A nanobody against a TPA1/OFD1 domain

How can a binder cover a surface where oily and aromatic side chains lie among charged ones, when burying a charge costs it its water? That is the problem posed by this site on a Triatominae protein containing a prolyl 3,4-dihydroxylase TPA1/OFD1 N-terminal domain.

Target: MSKSNGAVFNESYRDLKLIDEVKKKYKSLIPCKFENYELITTPFRLLKLSEVIKDNAFLKILQKDLLNLDYVRKDNDLYNLQQSADLNSCTVDSITQFVHLLRSKIEPLLANIIGVTFNGTLSITASLYKSGEYLLCHDDRCDDRCVAFVYYVTESIAEAGGHFRMFDHD

Starting nanobody: QVQLVESGGGLVQAGGSLRLSCAASGSTSSLFIMGWYRQAPGKERELVAAILVFAPFTYYADSVKGRFTISRDNAKNTVYLQMNSLKPEDTAVYYCAALGLDLRSYYWGQGTQVTVSS

A model of the two together, with the target as the first chain:
Amino acid sequence: MSKSNGAVFNESYRDLKLIDEVKKKYKSLIPCKFENYELITTPFRLLKLSEVIKDNAFLKILQKDLLNLDYVRKDNDLYNLQQSADLNSCTVDSITQFVHLLRSKIEPLLANIIGVTFNGTLSITASLYKSGEYLLCHDDRCDDRCVAFVYYVTESIAEAGGHFRMFDHD
Amino acid sequence: QVQLVESGGGLVQAGGSLRLSCAASGSTSSLFIMGWYRQAPGKERELVAAILVFAPFTYYADSVKGRFTISRDNAKNTVYLQMNSLKPEDTAVYYCAALGLDLRSYYWGQGTQVTVSS
Repeated sequence: MSKSNGAVFNESYRDLKLIDEVKKKYKSLIPCKFENYELITTPFRLLKLSEVIKDNAFLKILQKDLLNLDYVRKDNDLYNLQQSADLNSCTVDSITQFVHLLRSKIEPLLANIIGVTFNGTLSITASLYKSGEYLLCHDDRCDDRCVAFVYYVTESIAEAGGHFRMFDHD
Repeated sequence: QVQLVESGGGLVQAGGSLRLSCAASGSTSSLFIMGWYRQAPGKERELVAAILVFAPFTYYADSVKGRFTISRDNAKNTVYLQMNSLKPEDTAVYYCAALGLDLRSYYWGQGTQVTVSS
């Protein structure tokens, strides 16, 4: 197995003209759907990025490694979700590659689109919410806003790793 | 299709507390985000608080931080807004809102009146 197929960012997200268009719509609260971007503004502002990672072989490895994590029941709110420890300290290769992609590609892209600078502190956990489906949740603070990043991983190959969802409201 | 029903509104003196409930029924397994908006007379509707269905993430407007708490009971498909230290400025119709996983289906409740007297 070659490591050349690791957590590779979908190159469609490097189109600067498209990024500028999404940024304009985001600032103006105008919903849009451009290629792999979808901006929802009602009732909540949410930016969806589809097919962030296109390599299905990597996504299967990531899903398998997420399945093998130790989960504990979170004792907060009314949620009884099983949640992993902070993935920043995880040494599993696929997860380390995903965390690197998040920090080096996804976060800079999102910071550009929403017009903020993240304060650089990351807490990344996996949550199991039903059989074989995982959410990788990440939050960061910027200015006076709270931003949550949710990466949806499912048993279906068509939807595995294809949905990055950012919840923001200012 | 999802139906949202608010309850718990009413008249309360400043400094008091109320707990709003939003019961969701129908295809509730398809929901992604739930939250509360409010609208005072002559003002635009504003987001007060929101909660993700699948993650322990909450949002609060600056005007209510530290006083309001949003929570969810997954078994009952119900979202709560605990409102403490109420002020006359909190007087409004409070609406429950939800967005589905498809990011296209959204729902609003009928609203419940909250009136805070001085």

All structures and binding changes here are predictions, not measurements. Mutations are in the nanobody, numbered sequentially rather than by an antibody scheme. Each variant is built on and compared with the incumbent, the best design so far.

1. CDR1's F32 rests on target L46 and R165, while CDR2's P56 grazes target L81 and Q83. What do F32L and P56A do? Computed binding is about level, so the starting design stays. L32 only brushes target Y79 and V150, but F54 gains target C137 while losing Y129, so gains may offset losses.

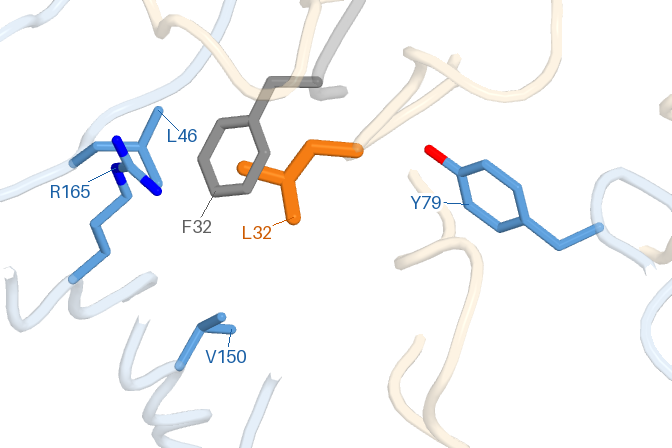
F32L near target L46, Y79, V150 and R165, with the old side chain gray, the new orange and target residues blue. Throughout, dashed lines are the polar contacts of just the one model drawn; a bond that most other predictions lack is treated as absent in the text.

2. CDR1's M34 skims target F44, and CDR3's L99 lies against target P43, F44 and L46. How do M34V and L99Q fare? The modelled interaction gets stronger, and both enter the incumbent. Each new residue keeps its predecessor's partners, so the contacts explain little.

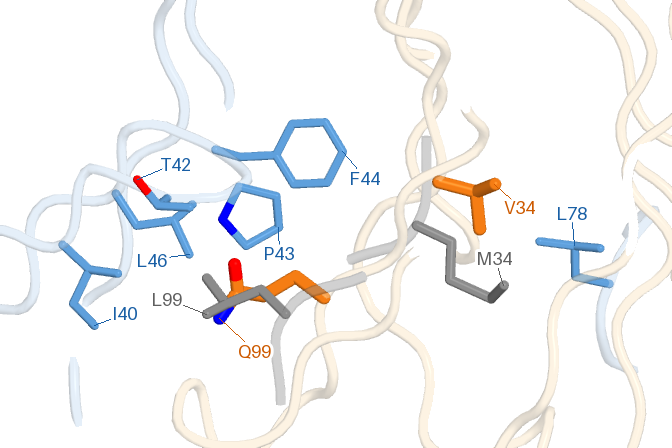
L99Q and M34V around target P43, F44 and L46.

3. CDR1's I33 touches target F44 and F167; CDR3's L103 touches target I40, K48 and R165. What follows from I33M and L103D? Computed binding holds steady, and neither is kept. M33 has the same partners, while D103 forms salt bridges with target K48 and R165, perhaps just repaying the cost of desolvation.

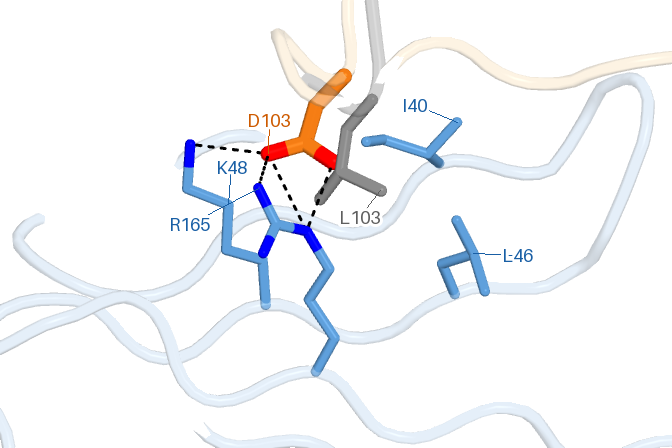
L103D beside target I40, K48 and R165.

4. Like I33, CDR2's Y59 meets target F167, and it also touches target H169. What comes of I33W with Y59N? The modelled interaction gets weaker. The nanobody shifts, both new residues leave F167 for target P43 and F44, and framework Y37 loses its hydrogen bond to P43's backbone. Either size change could be responsible.

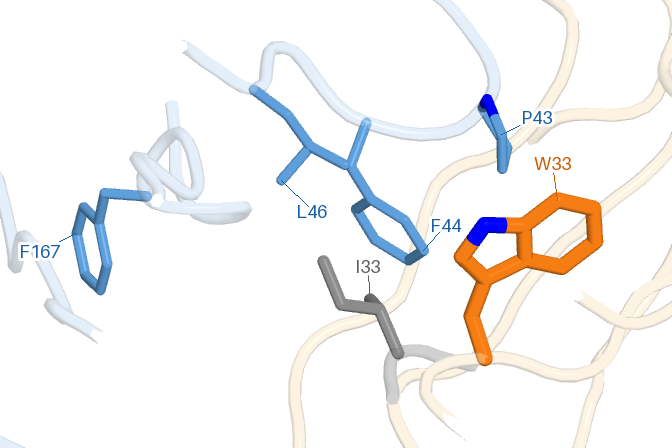
I33W with target P43, F44, L46 and F167.

5. CDR3's A97 sits against target P43 and F44. What if A97F accompanies Y59S, at the tyrosine on target F167 and H169? Computed binding goes down sharply. In a shifted pose, F97 finds no lasting partner and S59 hydrogen-bonds to target P43's backbone. Crowding at 97, the lost ring at 59, or both may be the cause.

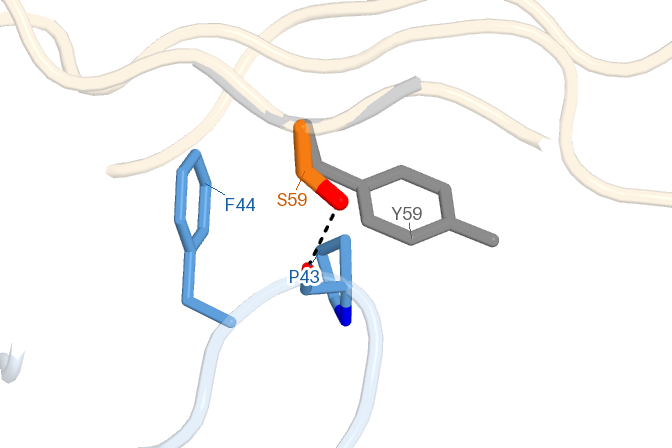
Y59S near target P43 and F44, with the incumbent overlaid on the variant's pose.

6. CDR2's V53 contacts target L78, and Q99 spans target P43, F44 and L46. Where do V53L and Q99G lead? The modelled interaction gets much weaker. L53 still meets L78, but G99 hardly reaches F44. Glycine probably leaves a gap and loosens CDR3, though its effect is not isolated.

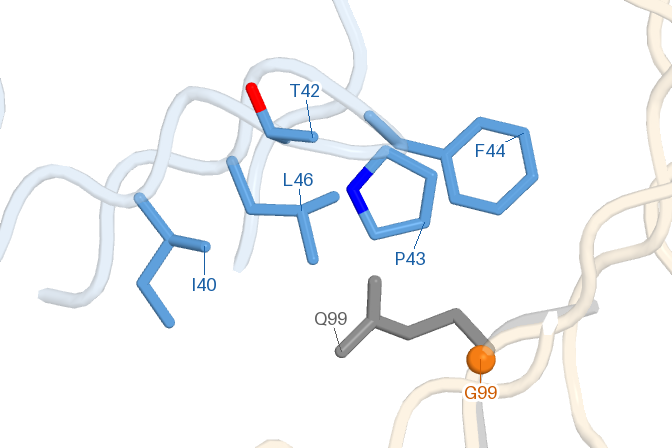
Q99G by target P43, F44 and L46.

7. CDR2's F57 covers target C146, V147, A148 and F167, with Y59 on target F167 and H169. What happens with F57K and Y59E? Computed binding goes down. K57 gains a salt bridge to target D139 but leaves V147, A148 and F167, and E59 leaves H169. The ion pair apparently cannot replace the aromatic packing.

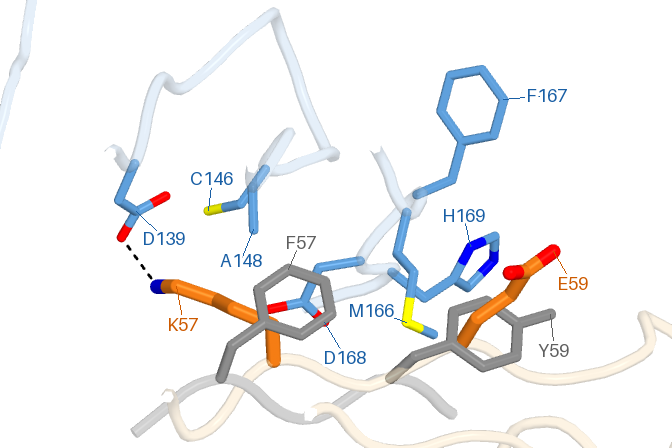
F57K and Y59E among target D139, C146, A148, F167 and H169.

8. F32 leans on target L46, V150 and R165, and Y59 on target F167 and H169. How does F32V with Y59D compare? The modelled interaction gets weaker. V32 has no consistent contact and D59 retains only H169, suggesting that these shorter side chains cover too little.

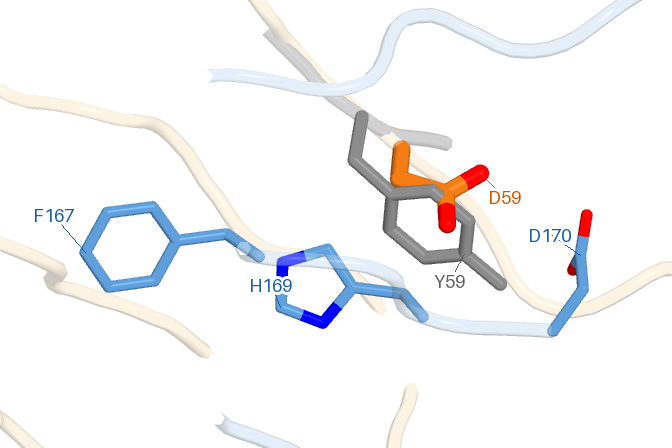
Y59D beside target F167, H169 and D170.

9. CDR1's S30 has no regular partner, while CDR3's Y106 lies on target P43. Do S30P and Y106F matter? Computed binding hardly moves, and the incumbent stays. P30 reaches target Y129 as binder L101 loses it. F106 still meets P43, so the hydroxyl seems dispensable.

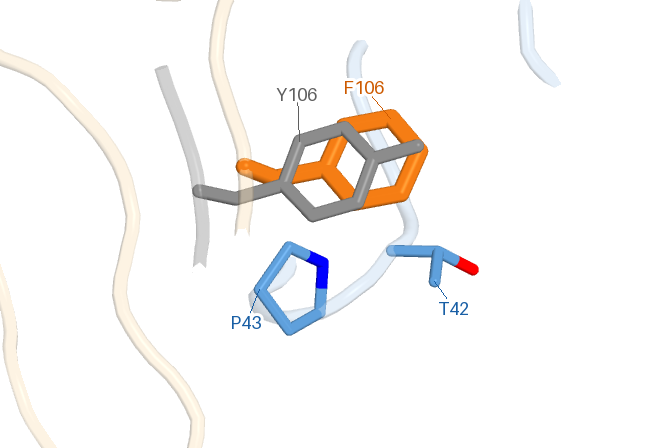
Y106F next to target T42 and P43.

10. CDR1's G35 grazes target F44, and F57 covers target C146, V147, A148 and F167. What results from G35L and F57T? Computed binding goes down steeply, and no reliable bound arrangement emerges. Leucine may not fit at 35, or threonine may cover too little, but there are no contacts to judge by.

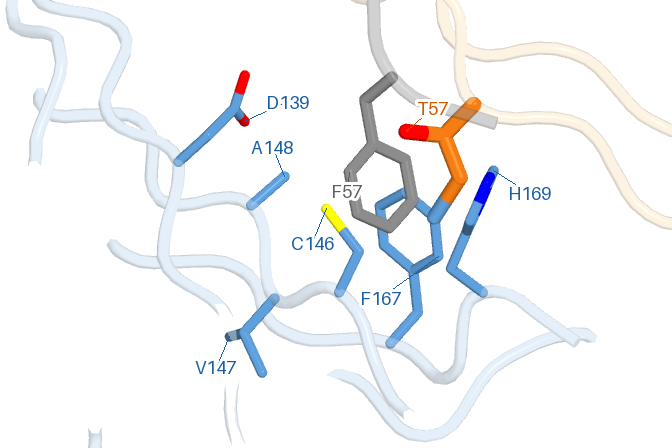
F57T with target C146, V147, A148 and F167.

11. CDR2's F54 touches target Y79, L81 and L135; CDR3's A98 skims target P43 and F44. What do F54V and A98G bring? The modelled interaction is essentially unchanged, so neither is adopted. G98 skims the same residues, and V54 meets target Y129 and L135. Binder F32 and L101 gain target Y152, possibly compensating for the missing ring.

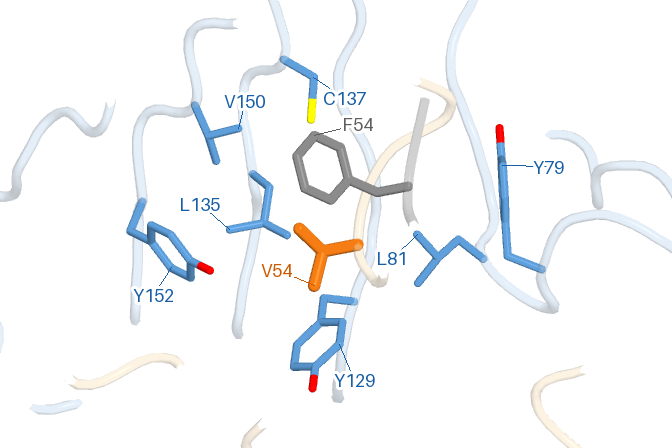
F54V among target Y79, L81, Y129 and L135.

12. P56 has no stable contact in the incumbent, while CDR3's L101 touches target Y129 and makes a backbone hydrogen bond to target R165. What about P56D with L101I? Computed binding goes up, and both are carried forward. I101 preserves those contacts and D56 forms a salt bridge with target K74. That added pairing is a plausible, though not isolated, cause.

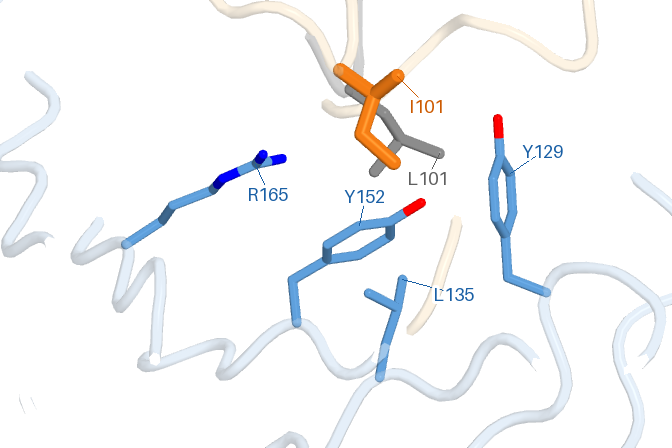
L101I near target Y129, L135, Y152 and R165.

13. F32 now meets target V150 and R165; Y59 lies on target F167 and hydrogen-bonds to target H169. How do F32P and Y59F perform? The modelled interaction gets far weaker. P32 loses its partners, F59 keeps only packing against H169, and D56's salt bridge disappears. Proline may distort CDR1, so the missing hydroxyl cannot be blamed alone.

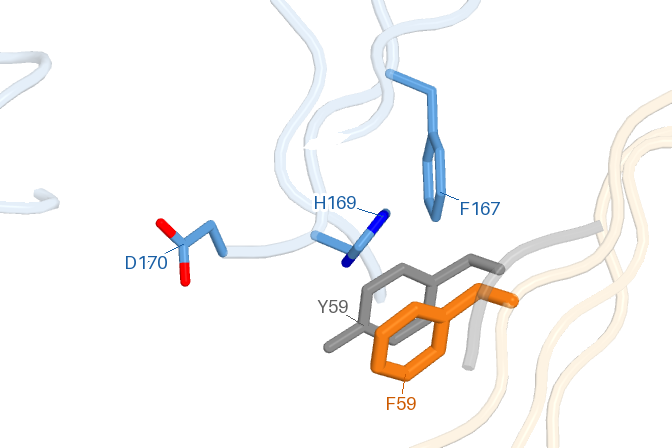
Y59F alongside target F167, H169 and D170.

14. V34 brushes target F44, and A97 nestles against target P43 and F44. What is the effect of V34L and A97W? Computed binding goes down a long way. L34 loses touch, W97 keeps only P43, and the nanobody shifts, pulling I33 off target F167. As with A97F, bulk at 97 is a likely culprit.

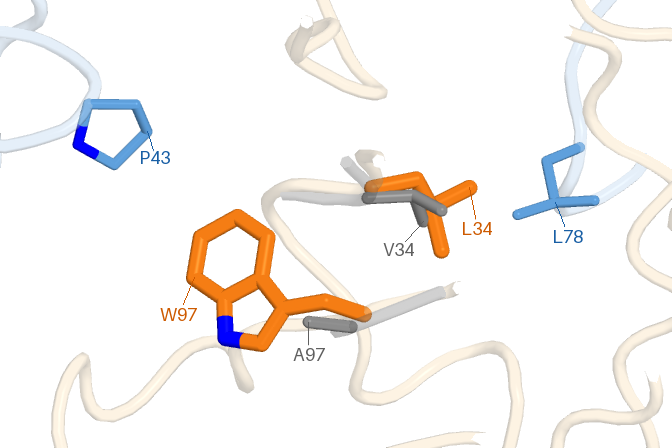
A97W and V34L with target P43 and L78, the incumbent overlaid on the variant's pose.

15. F54 contacts target L81, Y129 and L135, with a backbone hydrogen bond to target S127; Q99 contacts target F44 and L46. What do F54Y and Q99L change? The modelled interaction gets considerably weaker. The pose moves, Y54 turns to target Y79 and C137, and L99 keeps only F44. The hydroxyl may suit F54's spot poorly, but the mutation also comes paired with the reversal of an earlier accepted one.

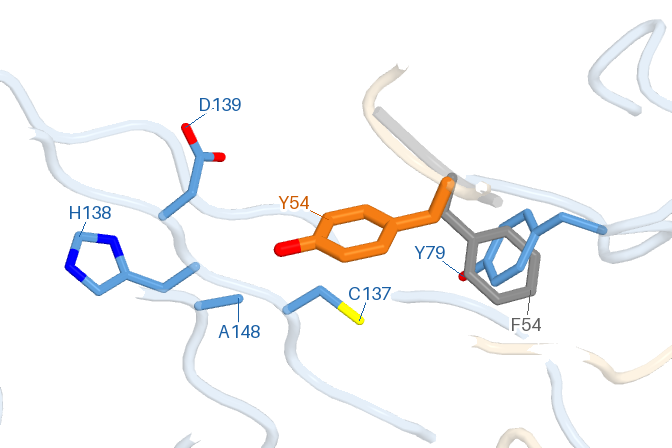
F54Y near target Y79 and C137, with the incumbent overlaid on the variant's pose.

16. CDR1's T28 grazes target Y79; I101 touches target Y129, its backbone bonded to target R165. How do T28I and I101F turn out? Computed binding goes up, and both join the incumbent. I28 has no persistent contact, whereas F101 keeps the hydrogen bond and packs against target Y129, L135, Y152 and R165. The ring probably fills this space more completely.

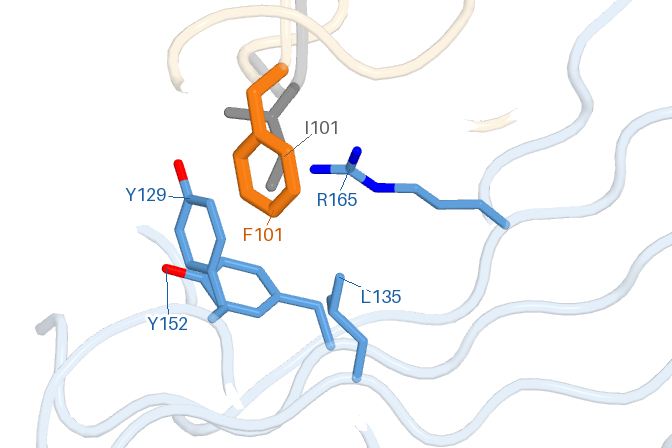
I101F among target Y129, L135, Y152 and R165.

17. I28 has no settled partner, and I33 rests on target F44 and F167. What follows from I28V and I33V? The modelled interaction gets much weaker. V28 remains free, V33 keeps the same partners, and F101 loses target Y152. These modest contact changes do not explain so large a drop.

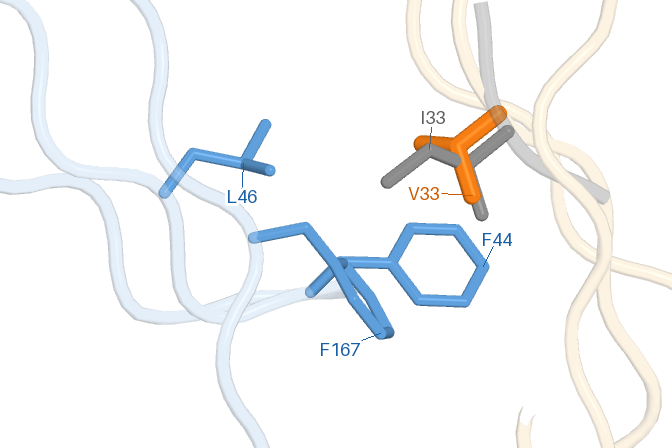
I33V by target F44, L46 and F167.

The best design is variant 16, carrying T28I, M34V, P56D, L99Q and L101F relative to the start. Its computed binding is far stronger than the original's, and its interface is predicted with confidence.

Final nanobody: QVQLVESGGGLVQAGGSLRLSCAASGSISSLFIVGWYRQAPGKERELVAAILVFADFTYYADSVKGRFTISRDNAKNTVYLQMNSLKPEDTAVYYCAAQGFDLRSYYWGQGTQVTVSS

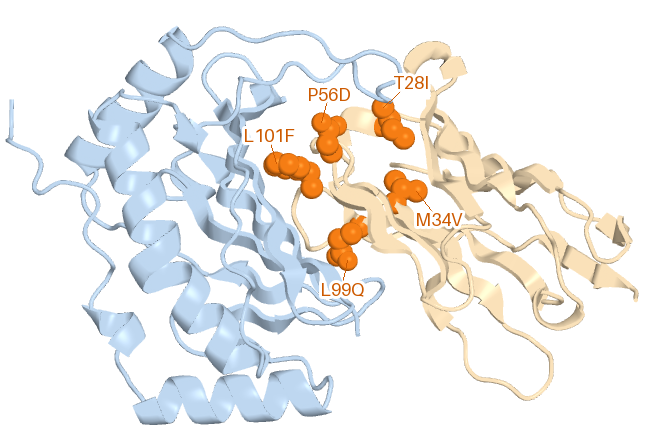
The final complex, target pale blue and binder pale orange, with side chains that differ from the start as orange spheres.

What, then, does this target want? The predictions favor broad hydrophobic packing: binder F57 and Y59 around target F167, I33 between target F44 and F167, F32 on target L46, V150 and R165, and F101 against target Y129, L135 and Y152. Around target P43 and F44, they favor a small residue at binder position 97, glutamine at 99 and Y37's hydrogen bond to the target backbone.

Charge appears most useful where it adds to packing, as with binder D56 and target K74; trading hydrophobic side chains for salt bridges brings no predicted gain. Binder positions 54, 103 and 106 tolerate valine, aspartate and phenylalanine, respectively. The predictions discourage bulk at 35 or 97, glycine at 99, proline at 32, tyrosine at 54, tryptophan or valine at 33, and replacing the rings at 57 or 59 with small or charged residues. Because every variant pairs mutations, each single-position lesson remains an inference.